The site on EthD, the ethyl tert-butyl ether degradation protein from Sphingobium, posed a problem of mixed chemistry. Its tyrosines and histidines, which can take hydrogen bonds, lay among nonpolar valines and methionines, with acidic and basic side chains nearby. A binder had to cover the greasy surface without burying those polar groups unpartnered.

The target sequence was: MKEYVYVVHTRPLPGREDDFNKWYSDEHLADVVALPGFVAAQRYRIADPADPKSPERIYLSTYTMRTDDPQAALDHMHKLVASGEMHVTDAVEVSDAVAHLYEVITPVVTAD

The starting design, a 79-residue minibinder, was: LEELIEDLRQLRENFEKKMRELERELREADLGDEAGVREIIDAMDRSTRLYEYWAGVFIKYIRKAALGEEDESGAQPFA

This is the structural model for those sequences.
């Protein structure tokens, strides 16, 4: 099996940031990592949101994947969205959502 | 292909169910409560935008399966 990271940038709708974060943090990451091919996930916020050069309210999610077919794993997840089995919040600014799939090309490199 | 068409149908049914619930709420709403009415209408707008997004995803999948046409962006739907 090969390893991948699925990288997702999303932004909450205005006034919906608490709902967005609650859904993502309390529900969605766990729902995704329970699916075949996903092994871990983590969320990130812009470290210095007061910096005027920082993107406004954009959040990052990373999903570690270990699978022979990462596109099939993503397609299966999207099928669950269609069936209603995977809950998706309406608090996401879908027009700004960006997601890409990356292949792992190094082992983890640590200090020490 | 047939699975993708069924996925799109399911998505539409879920959207229609949500819209019927919101329409009922709007019919029962106190029109003097402008904030409450606005919240219902805003929910209709958000549900429509979410449906449009996911319907577009499945239409792209159908286009690929039926016509062999690829989306050149390389972008994935969000998760």
């Amino acid at each position: 099996m090969k390893e991948y990271v699925y990288v997702v940038h999303t932004r909450p709708l205005p006034g919906r940031e608490d709902d967005f974060n609650k859904w993502y943090s309390d529900e969605h990451l766990a729902d995704v990592v329970a699916l075949p091919g996903f092994v871990a996930a983590q969320r990130y916020r812009i470290a210095d949101p007061a910096d005027p050069k920082s993107p406004e309210r954009i959040y990052l999610s990373t999903y570690t994947m270990r699978t022979d077919d990462p596109q099939a794993a993503l397609d299966h997840m999207h099928k669950l969205v269609a069936s209603g089995e995977m809950h998706v919040t309406d608090a996401v600014e879908v027009s700004d959502a960006v997601a890409h799939l990356y292949e792992v090309i190094t082992p983890v490199v640590t200090a020490d | 292909l047939e699975e993708l068409i069924e996925d799109l149908r399911q998505l539409r049914e879920n959207f229609e169910k949500k819209m019927r619930e919101l329409e009922r709420e709007l019919r029962e709403a106190d029109l003097g409560d402008e904030a409450g009415v606005r919240e219902i209408i805003d929910a209709m707008d958000r549900s429509t935008r979410l449906y449009e997004y996911w319907a577009g995803v499945f239409i792209k999948y159908i286009r690929k399966a039926a016509l062999g046409e690829e989306d050149e962006s390389g972008a994935q739907p969000f998760a």

All structures and outcomes described here were computed predictions, and none was measured in an experiment. The binder met the target with two helices and a C-terminal loop. Each variant was made from the best design so far, the incumbent, and compared with it. Replacements always refer to the binder.

The first variant was D7S/R46F/P77H. On helix 1, binder Asp7 had rested against target Lys79. On helix 2, Arg46 had formed a salt bridge with target Asp90 while lying against Leu13 and the like-charged Arg16. In the loop, Pro77 had touched target His78 and hydrogen-bonded through its backbone to Tyr6. The variant was predicted to bind far worse. No reliable complex emerged, so the damage could not be located, although losing the proline may have loosened the loop.

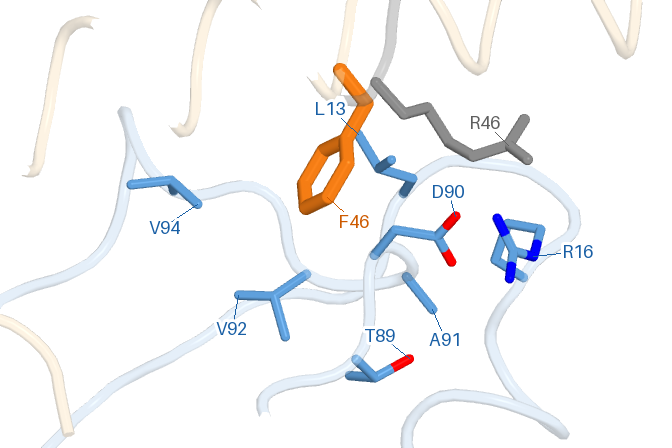
R46F, with the old side chain gray, the new one orange, and target residues including Leu13, Arg16 and Asp90 blue. Dashes in these pictures mark polar contacts in a single prediction; the discussion ignores those that don't recur across predictions.

D7T/A75Y/A79V changed Asp7, beside target Lys79, and two loop alanines. Binder Ala75 had grazed target Ala99 and His100, while the terminal Ala79 had nestled against target Tyr6, Tyr63 and Met77, its backbone bonded to Tyr24 and Tyr63. Predicted binding was about the same, and the incumbent stayed. Thr7 and Tyr75 kept the old contacts. Val79 reached target His28, Met77 and Val81 and bonded through its backbone to His28 and Tyr63, but binder Asn14 lost its hydrogen bond to target Ala82, perhaps offsetting any gain.

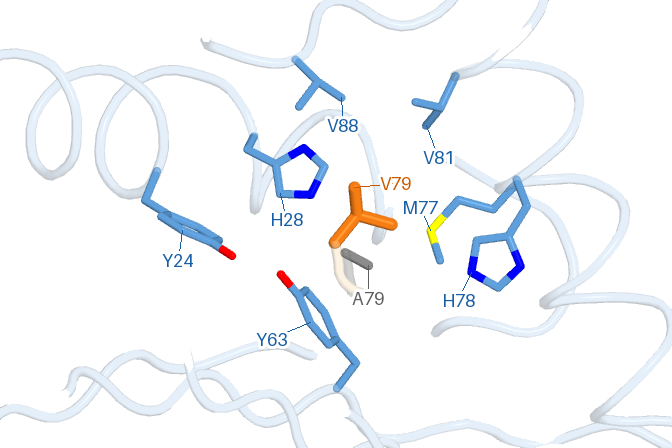
A79V among target Tyr24, His28, Tyr63, Met77 and Val81.

In L11F/F78L, a leucine and a phenylalanine traded identities. Binder Leu11 had lain against target Ala82, sharing a backbone hydrogen bond, and Phe78 had occupied a pocket of target Thr10, Val88, Val92, Val94 and Ala97. The pair was predicted to bind worse and could not be placed with confidence. Leucine may have underfilled the pocket, or the new ring may have crowded helix 1 against the target.

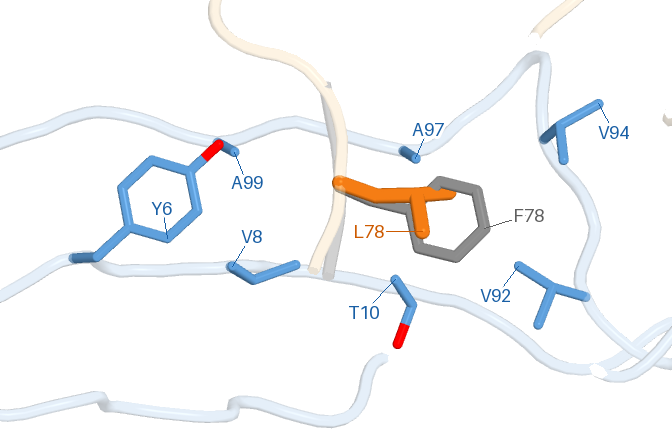
F78L near target Thr10, Val92, Val94 and Ala97.

R46N/L50Q altered neighboring turns of helix 2, where binder Arg46 had paired with target Asp90 and Leu50 had leaned on that same aspartate. The prediction showed little change in binding, and neither replacement was kept. Asn46 touched only target Leu13, while Gln50 stayed against Asp90 and bonded to the backbone of target Val92. That bond, with relief from the repulsion of target Arg16, may have paid for the missing salt bridge.

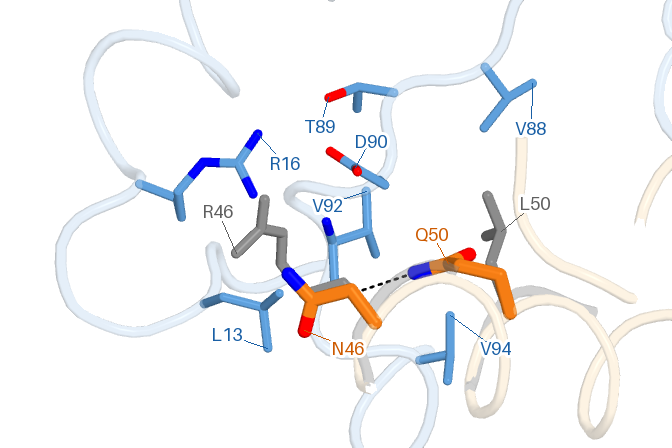
R46N/L50Q beside target Leu13, Arg16, Asp90 and Val92.

F58I replaced a helix 2 ring that had covered target His78 and Ala82. It was predicted to bind about as well as the incumbent, which remained in place. Ile58 reached only Ala82. Elsewhere, binder Leu4 met target Lys79, Trp54 met Ala82 and Tyr61 bonded to Asp75, while binder Asp7, Gln10 and Leu11 lost packing. The helices seemed to have traded one set of contacts for a comparable one.

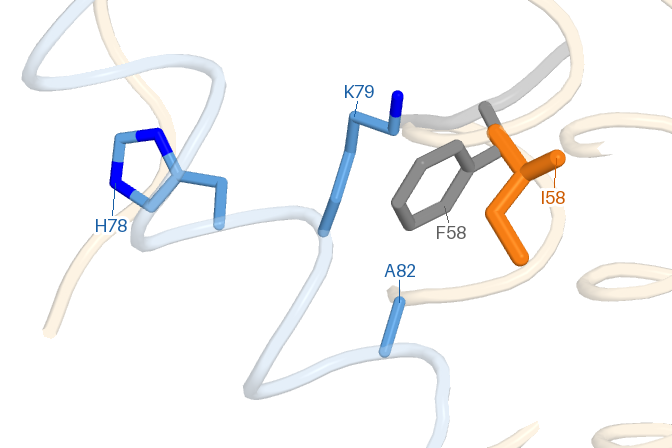
F58I opposite target His78, Lys79 and Ala82.

R46H/Q76R changed the binder's salt-bridge partner for target Asp90 together with a loop glutamine. Binder Gln76 had fitted against target Tyr6, Leu74 and Ala99, hydrogen-bonding to Gln71 and pairing backbones with Ala99. Predicted binding was far worse, with no dependable structure. A longer, charged arginine plausibly suited this partly nonpolar niche less than a neutral amide, though the histidine may also have contributed.

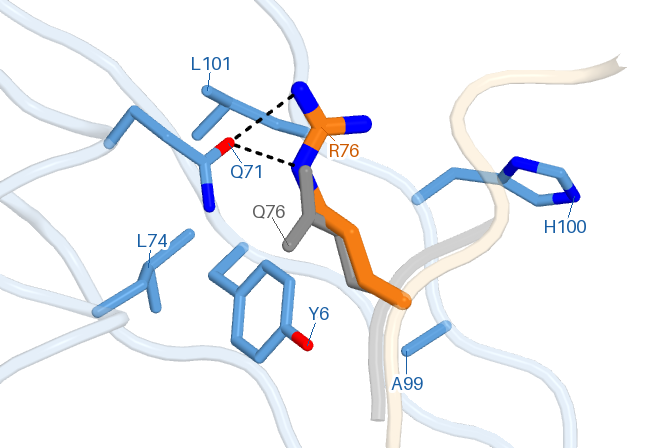
Q76R with target Tyr6, Gln71, Leu74 and Ala99.

Next came L50E/Y53S/S73N. Binder Leu50 had touched target Asp90, Tyr53 had covered target Val94, and the loop's Ser73 had brushed target His100. This variant was predicted to bind worse, and its placement was uncertain. Glutamate next to an aspartate could have been repelled, and serine offered little surface to cover a valine.

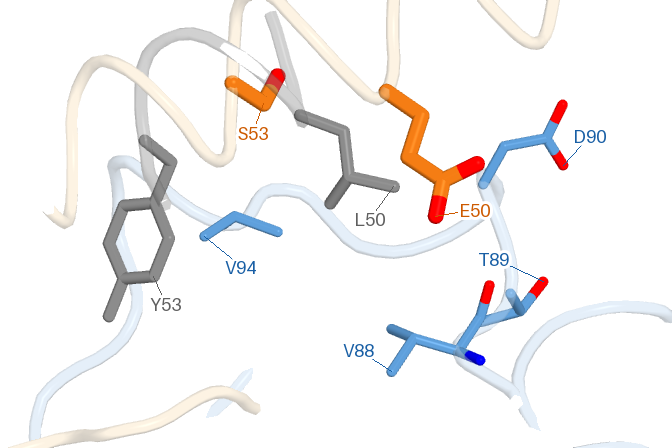
L50E/Y53S near target Val88, Thr89, Asp90 and Val94.

F58Y/A79D added a hydroxyl to the binder ring over target His78 and Ala82, and put an acid where the terminal alanine had met target Tyr6, Tyr63 and Met77. Binding was expected to be worse, and no trustworthy pose was found. One likely cost was stripping water from a charged side chain in that largely uncharged recess, but the tyrosine's share was unknown.

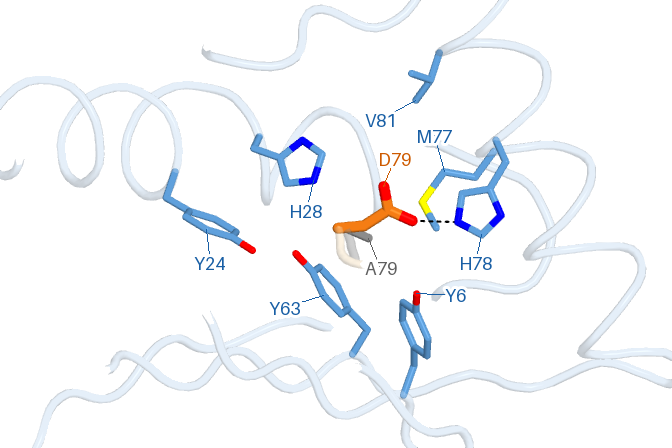
A79D amid target Tyr6, Tyr24, His28, Tyr63 and Met77.

F58W/F78L enlarged the binder ring facing target His78 and Ala82 and removed the one in the target's valine-lined pocket. The combination was predicted to bind worse, leaving no firm contacts to inspect. F78L had now appeared in two setbacks with different companions, which suggested, without proving, that the pocket preferred phenylalanine.

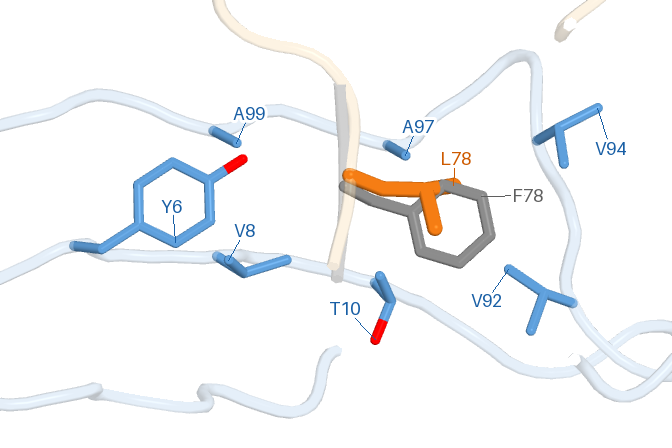
F78L with target Val8, Thr10, Val92, Val94 and Ala97.

D7Q/N14K/A79Y involved both ends of the binder. Asp7 had touched target Lys79, Asn14 had bonded to the backbone of target Ala82, and Ala79 had sat by target Tyr6, Tyr63 and Met77. The prediction was for far worse binding, without a settled pose. Tyrosine may have been too bulky for the terminal recess, although the helix 1 replacements could not be excluded.

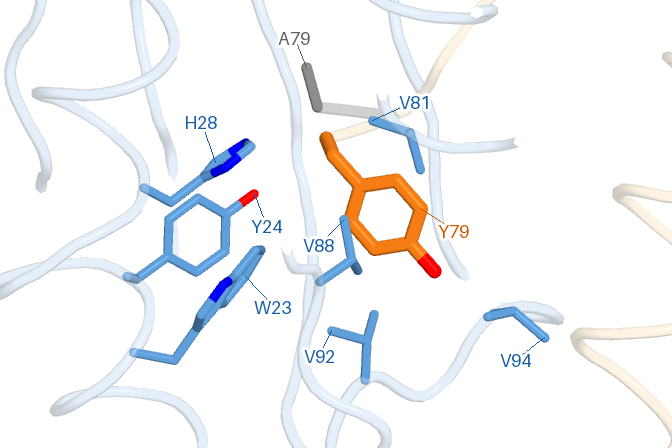
A79Y near target Trp23, Tyr24, His28, Val81 and Val88.

E3Q/R46M neutralized two binder residues, Glu3 and Arg46, which had formed salt bridges with target Lys79 and Asp90, respectively. It was predicted to bind worse and gave no reliable complex. Giving up both charge pairs together, with no evident compensation, was a possible cause.

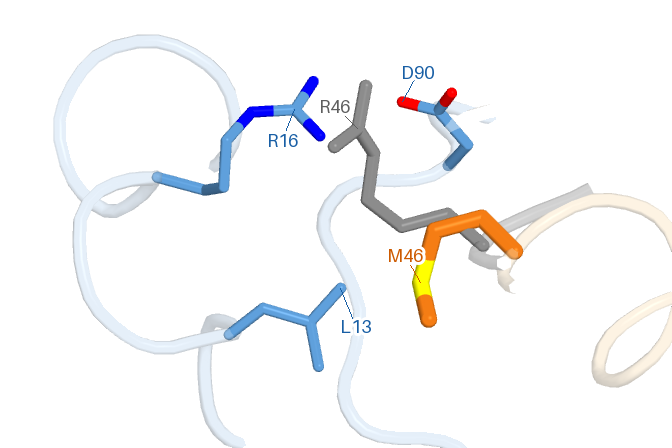
R46M beside target Leu13, Arg16 and Asp90.

In F58K/A75L/Q76R, the replaced binder residues were Phe58, over target His78 and Ala82, Ala75, skimming target Ala99 and His100, and Gln76, bonded to target Gln71 and Ala99. Modelled binding came out worse, and the arrangement of the chains was unresolved. Arginine at position 76 again fell under suspicion, but lysine also brought a charge onto a formerly nonpolar contact near target Lys79.

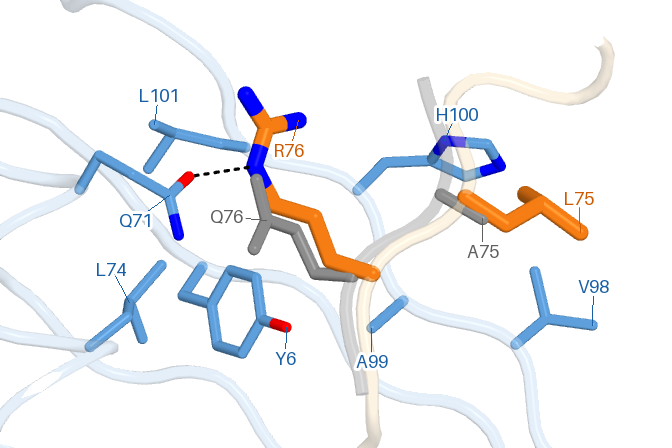
A75L/Q76R with target Tyr6, Gln71, Leu74, Ala99 and His100.

E3M/R46Y/Q76D replaced the binder's charged partners for target Lys79 and Asp90, along with the glutamine tucked against target Tyr6, Leu74 and Ala99. It was predicted to bind far worse and had no convincing pose of its own. Beyond the removal of those salt bridges, aspartate may have been too short to reach target Gln71 and too polar for the niche.

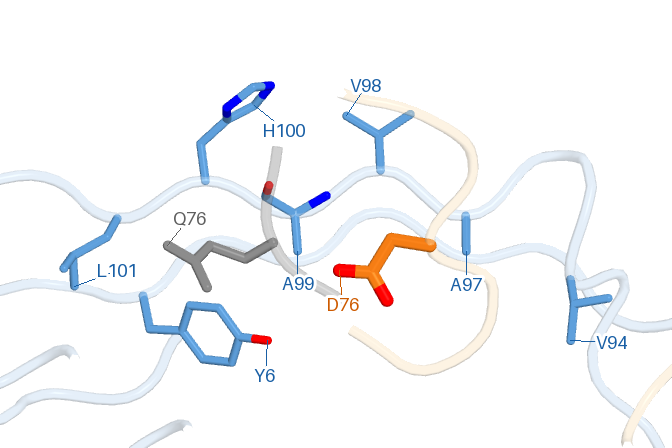
Q76D, laid onto the earlier design's pose, near target Tyr6, Ala99 and His100.

E3K/D7E/F58L changed binder Glu3 and Asp7, which had both engaged target Lys79, and Phe58, which had spanned target His78 and Ala82. Predicted binding was essentially unchanged, so the starting design remained the incumbent. Lys3 made no lasting contact, Glu7 lay against target Lys79, and Leu58 touched only Ala82. Contacts along the helices rearranged much as they had with F58I, and gains and losses may have cancelled.

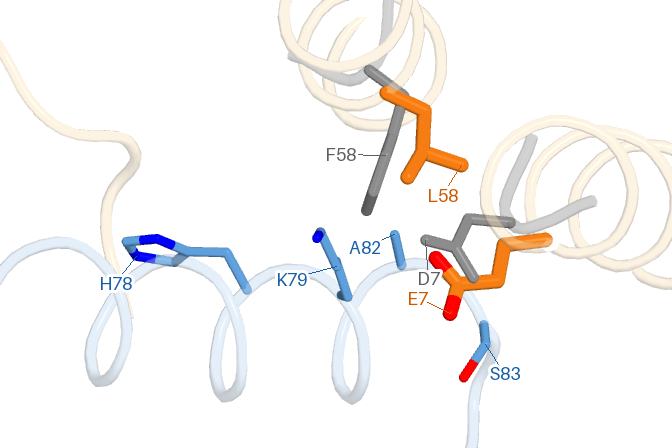
D7E/F58L facing target His78, Lys79, Ala82 and Ser83.

F58L was then tried alone, again removing the ring from target His78 and Ala82. This variant was predicted to bind better and became the incumbent. Leu58 kept contact with Ala82, and binder Leu4, Trp54 and Tyr61 gained contacts with target Lys79, Ala82 and Asp75, respectively, while binder Asp7, Gln10 and Asn14 lost theirs. Isoleucine had produced a similar pattern without benefit, so the contacts did not explain the gain. The comparison did suggest that E3K/D7E had carried a cost.

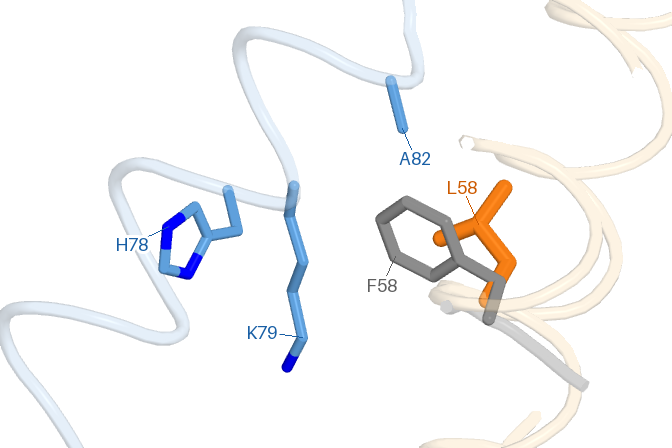
F58L next to target His78, Lys79 and Ala82.

Q10E/Y61K/A79L was built on that design. There, binder Gln10 had only grazed target Ser83, and Tyr61 on helix 2 had bonded to target Asp75 while touching His78 and Lys79. Binder Ala79 had been held by backbone bonds to target His28 and Tyr63. Better binding was predicted, and all three replacements were carried forward.

Glu10 now rested on target Ser83, and Lys61 formed a salt bridge with target Asp75 and a hydrogen bond to His78. Leu79 kept the backbone bonds and filled space against target His28, Met77, Val81 and Val88. Binder Asp7 also paired with target Lys79, and Leu11 and Asn14 bonded to Ala82, although binder Leu4, Trp54 and Leu58 lost some packing. Complementary charge and a fuller recess were both plausible reasons, but neither was isolated.

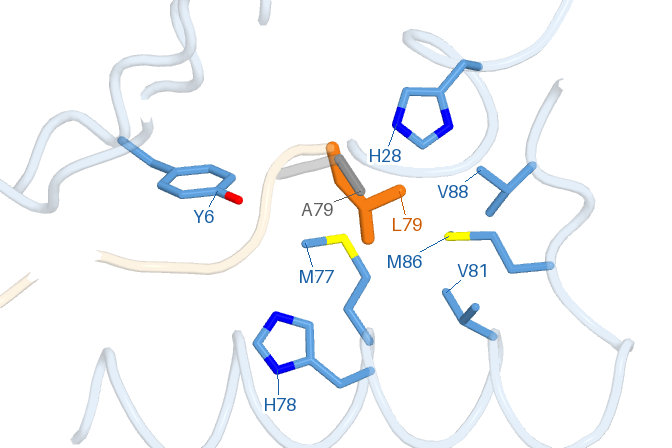
A79L among target His28, Met77, Val81 and Val88.

D7Y/W54I/S73L replaced binder Asp7, now paired with target Lys79, Trp54, which had spread from helix 2 over target His78 and Val81, and Ser73, at the edge of target His100. The variant was predicted to bind far worse. Tyr7 touched target Lys79 and Ser83 without a salt bridge, Ile54 reached only Val81, and Leu73 found no steady partner. Binder Leu79 also lost its packing with target His28 and Met77 and its bond to Tyr63. Losing the broad indole or the charge pair may have shifted the binder enough to unseat its tail.

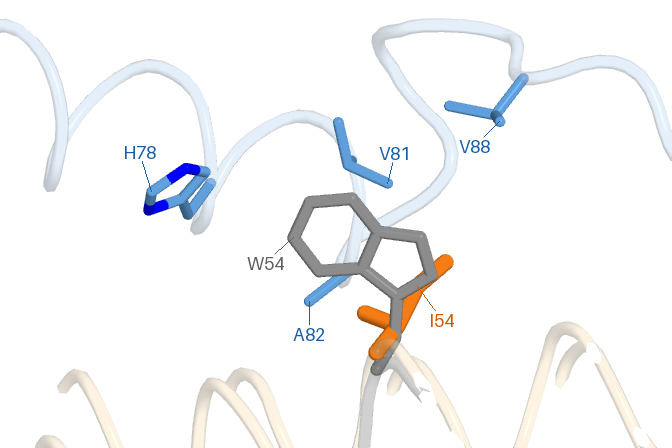
W54I with target His78, Val81, Ala82 and Val88.

A75E/F78A lay wholly within the loop, where binder Ala75 had skimmed target Ala99 and His100 and Phe78 had filled the valine-lined pocket. Predicted binding worsened, and the incumbent stood. Glu75 settled against target His100, and the Leu79 backbone gained bonds to target Tyr6 and Tyr24, but Ala78 touched only target Ala97. The emptied pocket probably outweighed those additions, in keeping with both F78L variants.

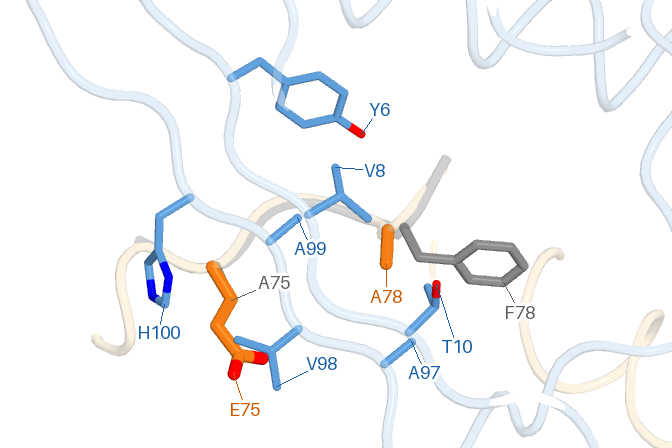
A75E/F78A near target Thr10, Ala97, Ala99 and His100.

L58F/A75E combined the same glutamate with a return to the original ring on helix 2. In the incumbent, binder Leu58 had scarcely reached target Ala82, and Ala75 had made only light contact with target Ala99 and His100. The variant was predicted to bind better, and both replacements were kept. Phe58 covered target His78 and Ala82 again, and Glu75 lay against His100. Binder Leu50 also reached target Val88, and the Leu79 backbone bonded to target Tyr6. Either replacement could have supplied the gain. Since leucine had earlier outperformed phenylalanine, the preference at position 58 may have depended on neighbors such as binder Lys61.

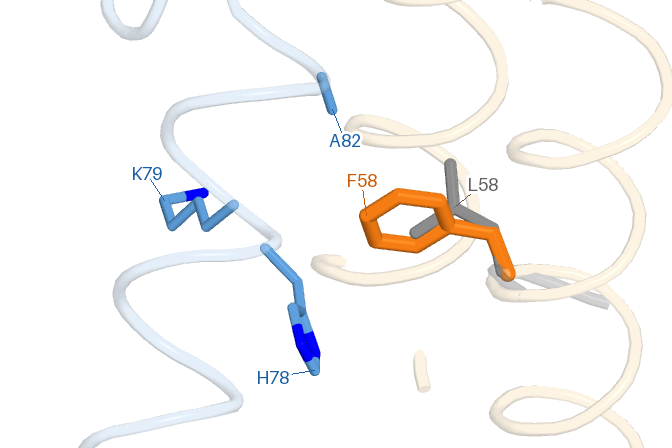
L58F across from target His78, Lys79 and Ala82.

That variant was the best overall. It differed from the start by Q10E/Y61K/A75E/A79L, was predicted to bind far better than the starting design, and had a confidently modelled interface.

Its sequence was: LEELIEDLRELRENFEKKMRELERELREADLGDEAGVREIIDAMDRSTRLYEYWAGVFIKKIRKAALGEEDESGEQPFL

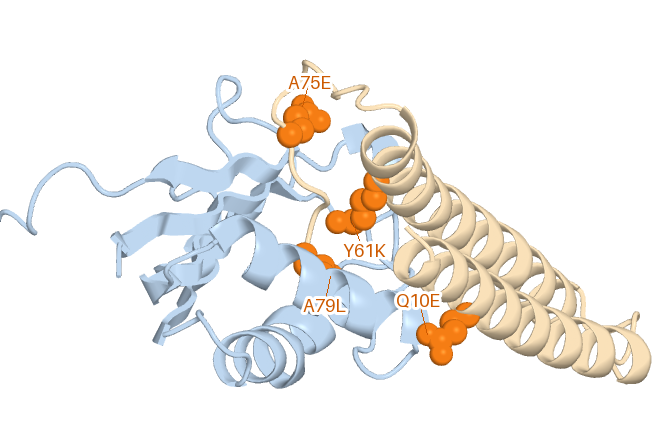
The whole final complex, with the target pale blue, the binder pale orange, and side chains that differ from the start as orange spheres.

Taken together, the predictions favored a binder whose C-terminal loop fitted closely into the target. That meant a neutral glutamine at position 76 bonding to target Gln71 and Ala99, a proline retained at 77, and a phenylalanine at 78 filling the valine-lined pocket. At position 79, a medium-sized aliphatic side chain reached target Met77, Val81 and Val88 while leaving the backbone free to bond to Tyr6, His28 and Tyr63. Glutamate at binder position 75 added contact with target His100.

On the helices, the favored design laid Trp54 and Phe58 across target His78, Val81 and Ala82, with leucine a context-dependent alternative at 58. Binder Leu50 and Tyr53 covered target Val88 and Val94, and Glu10, Leu11 and Asn14 met target Ala82 and Ser83. Binder Asp7, Arg46 and Lys61 complemented target Lys79, Asp90 and Asp75, respectively, although Arg46 could give way to asparagine alongside L50Q.

The predictions went against variants that shrank binder Phe78, Trp54 or Tyr53, placed a charge at position 76 or an acid at 50, or put aspartate or tyrosine at 79. Each of those replacements came with others, so these cautions remained inferences. The favored pattern was nonpolar side chains sized to their pockets, a hydrogen-bonded loop backbone, and opposite charges paired around them.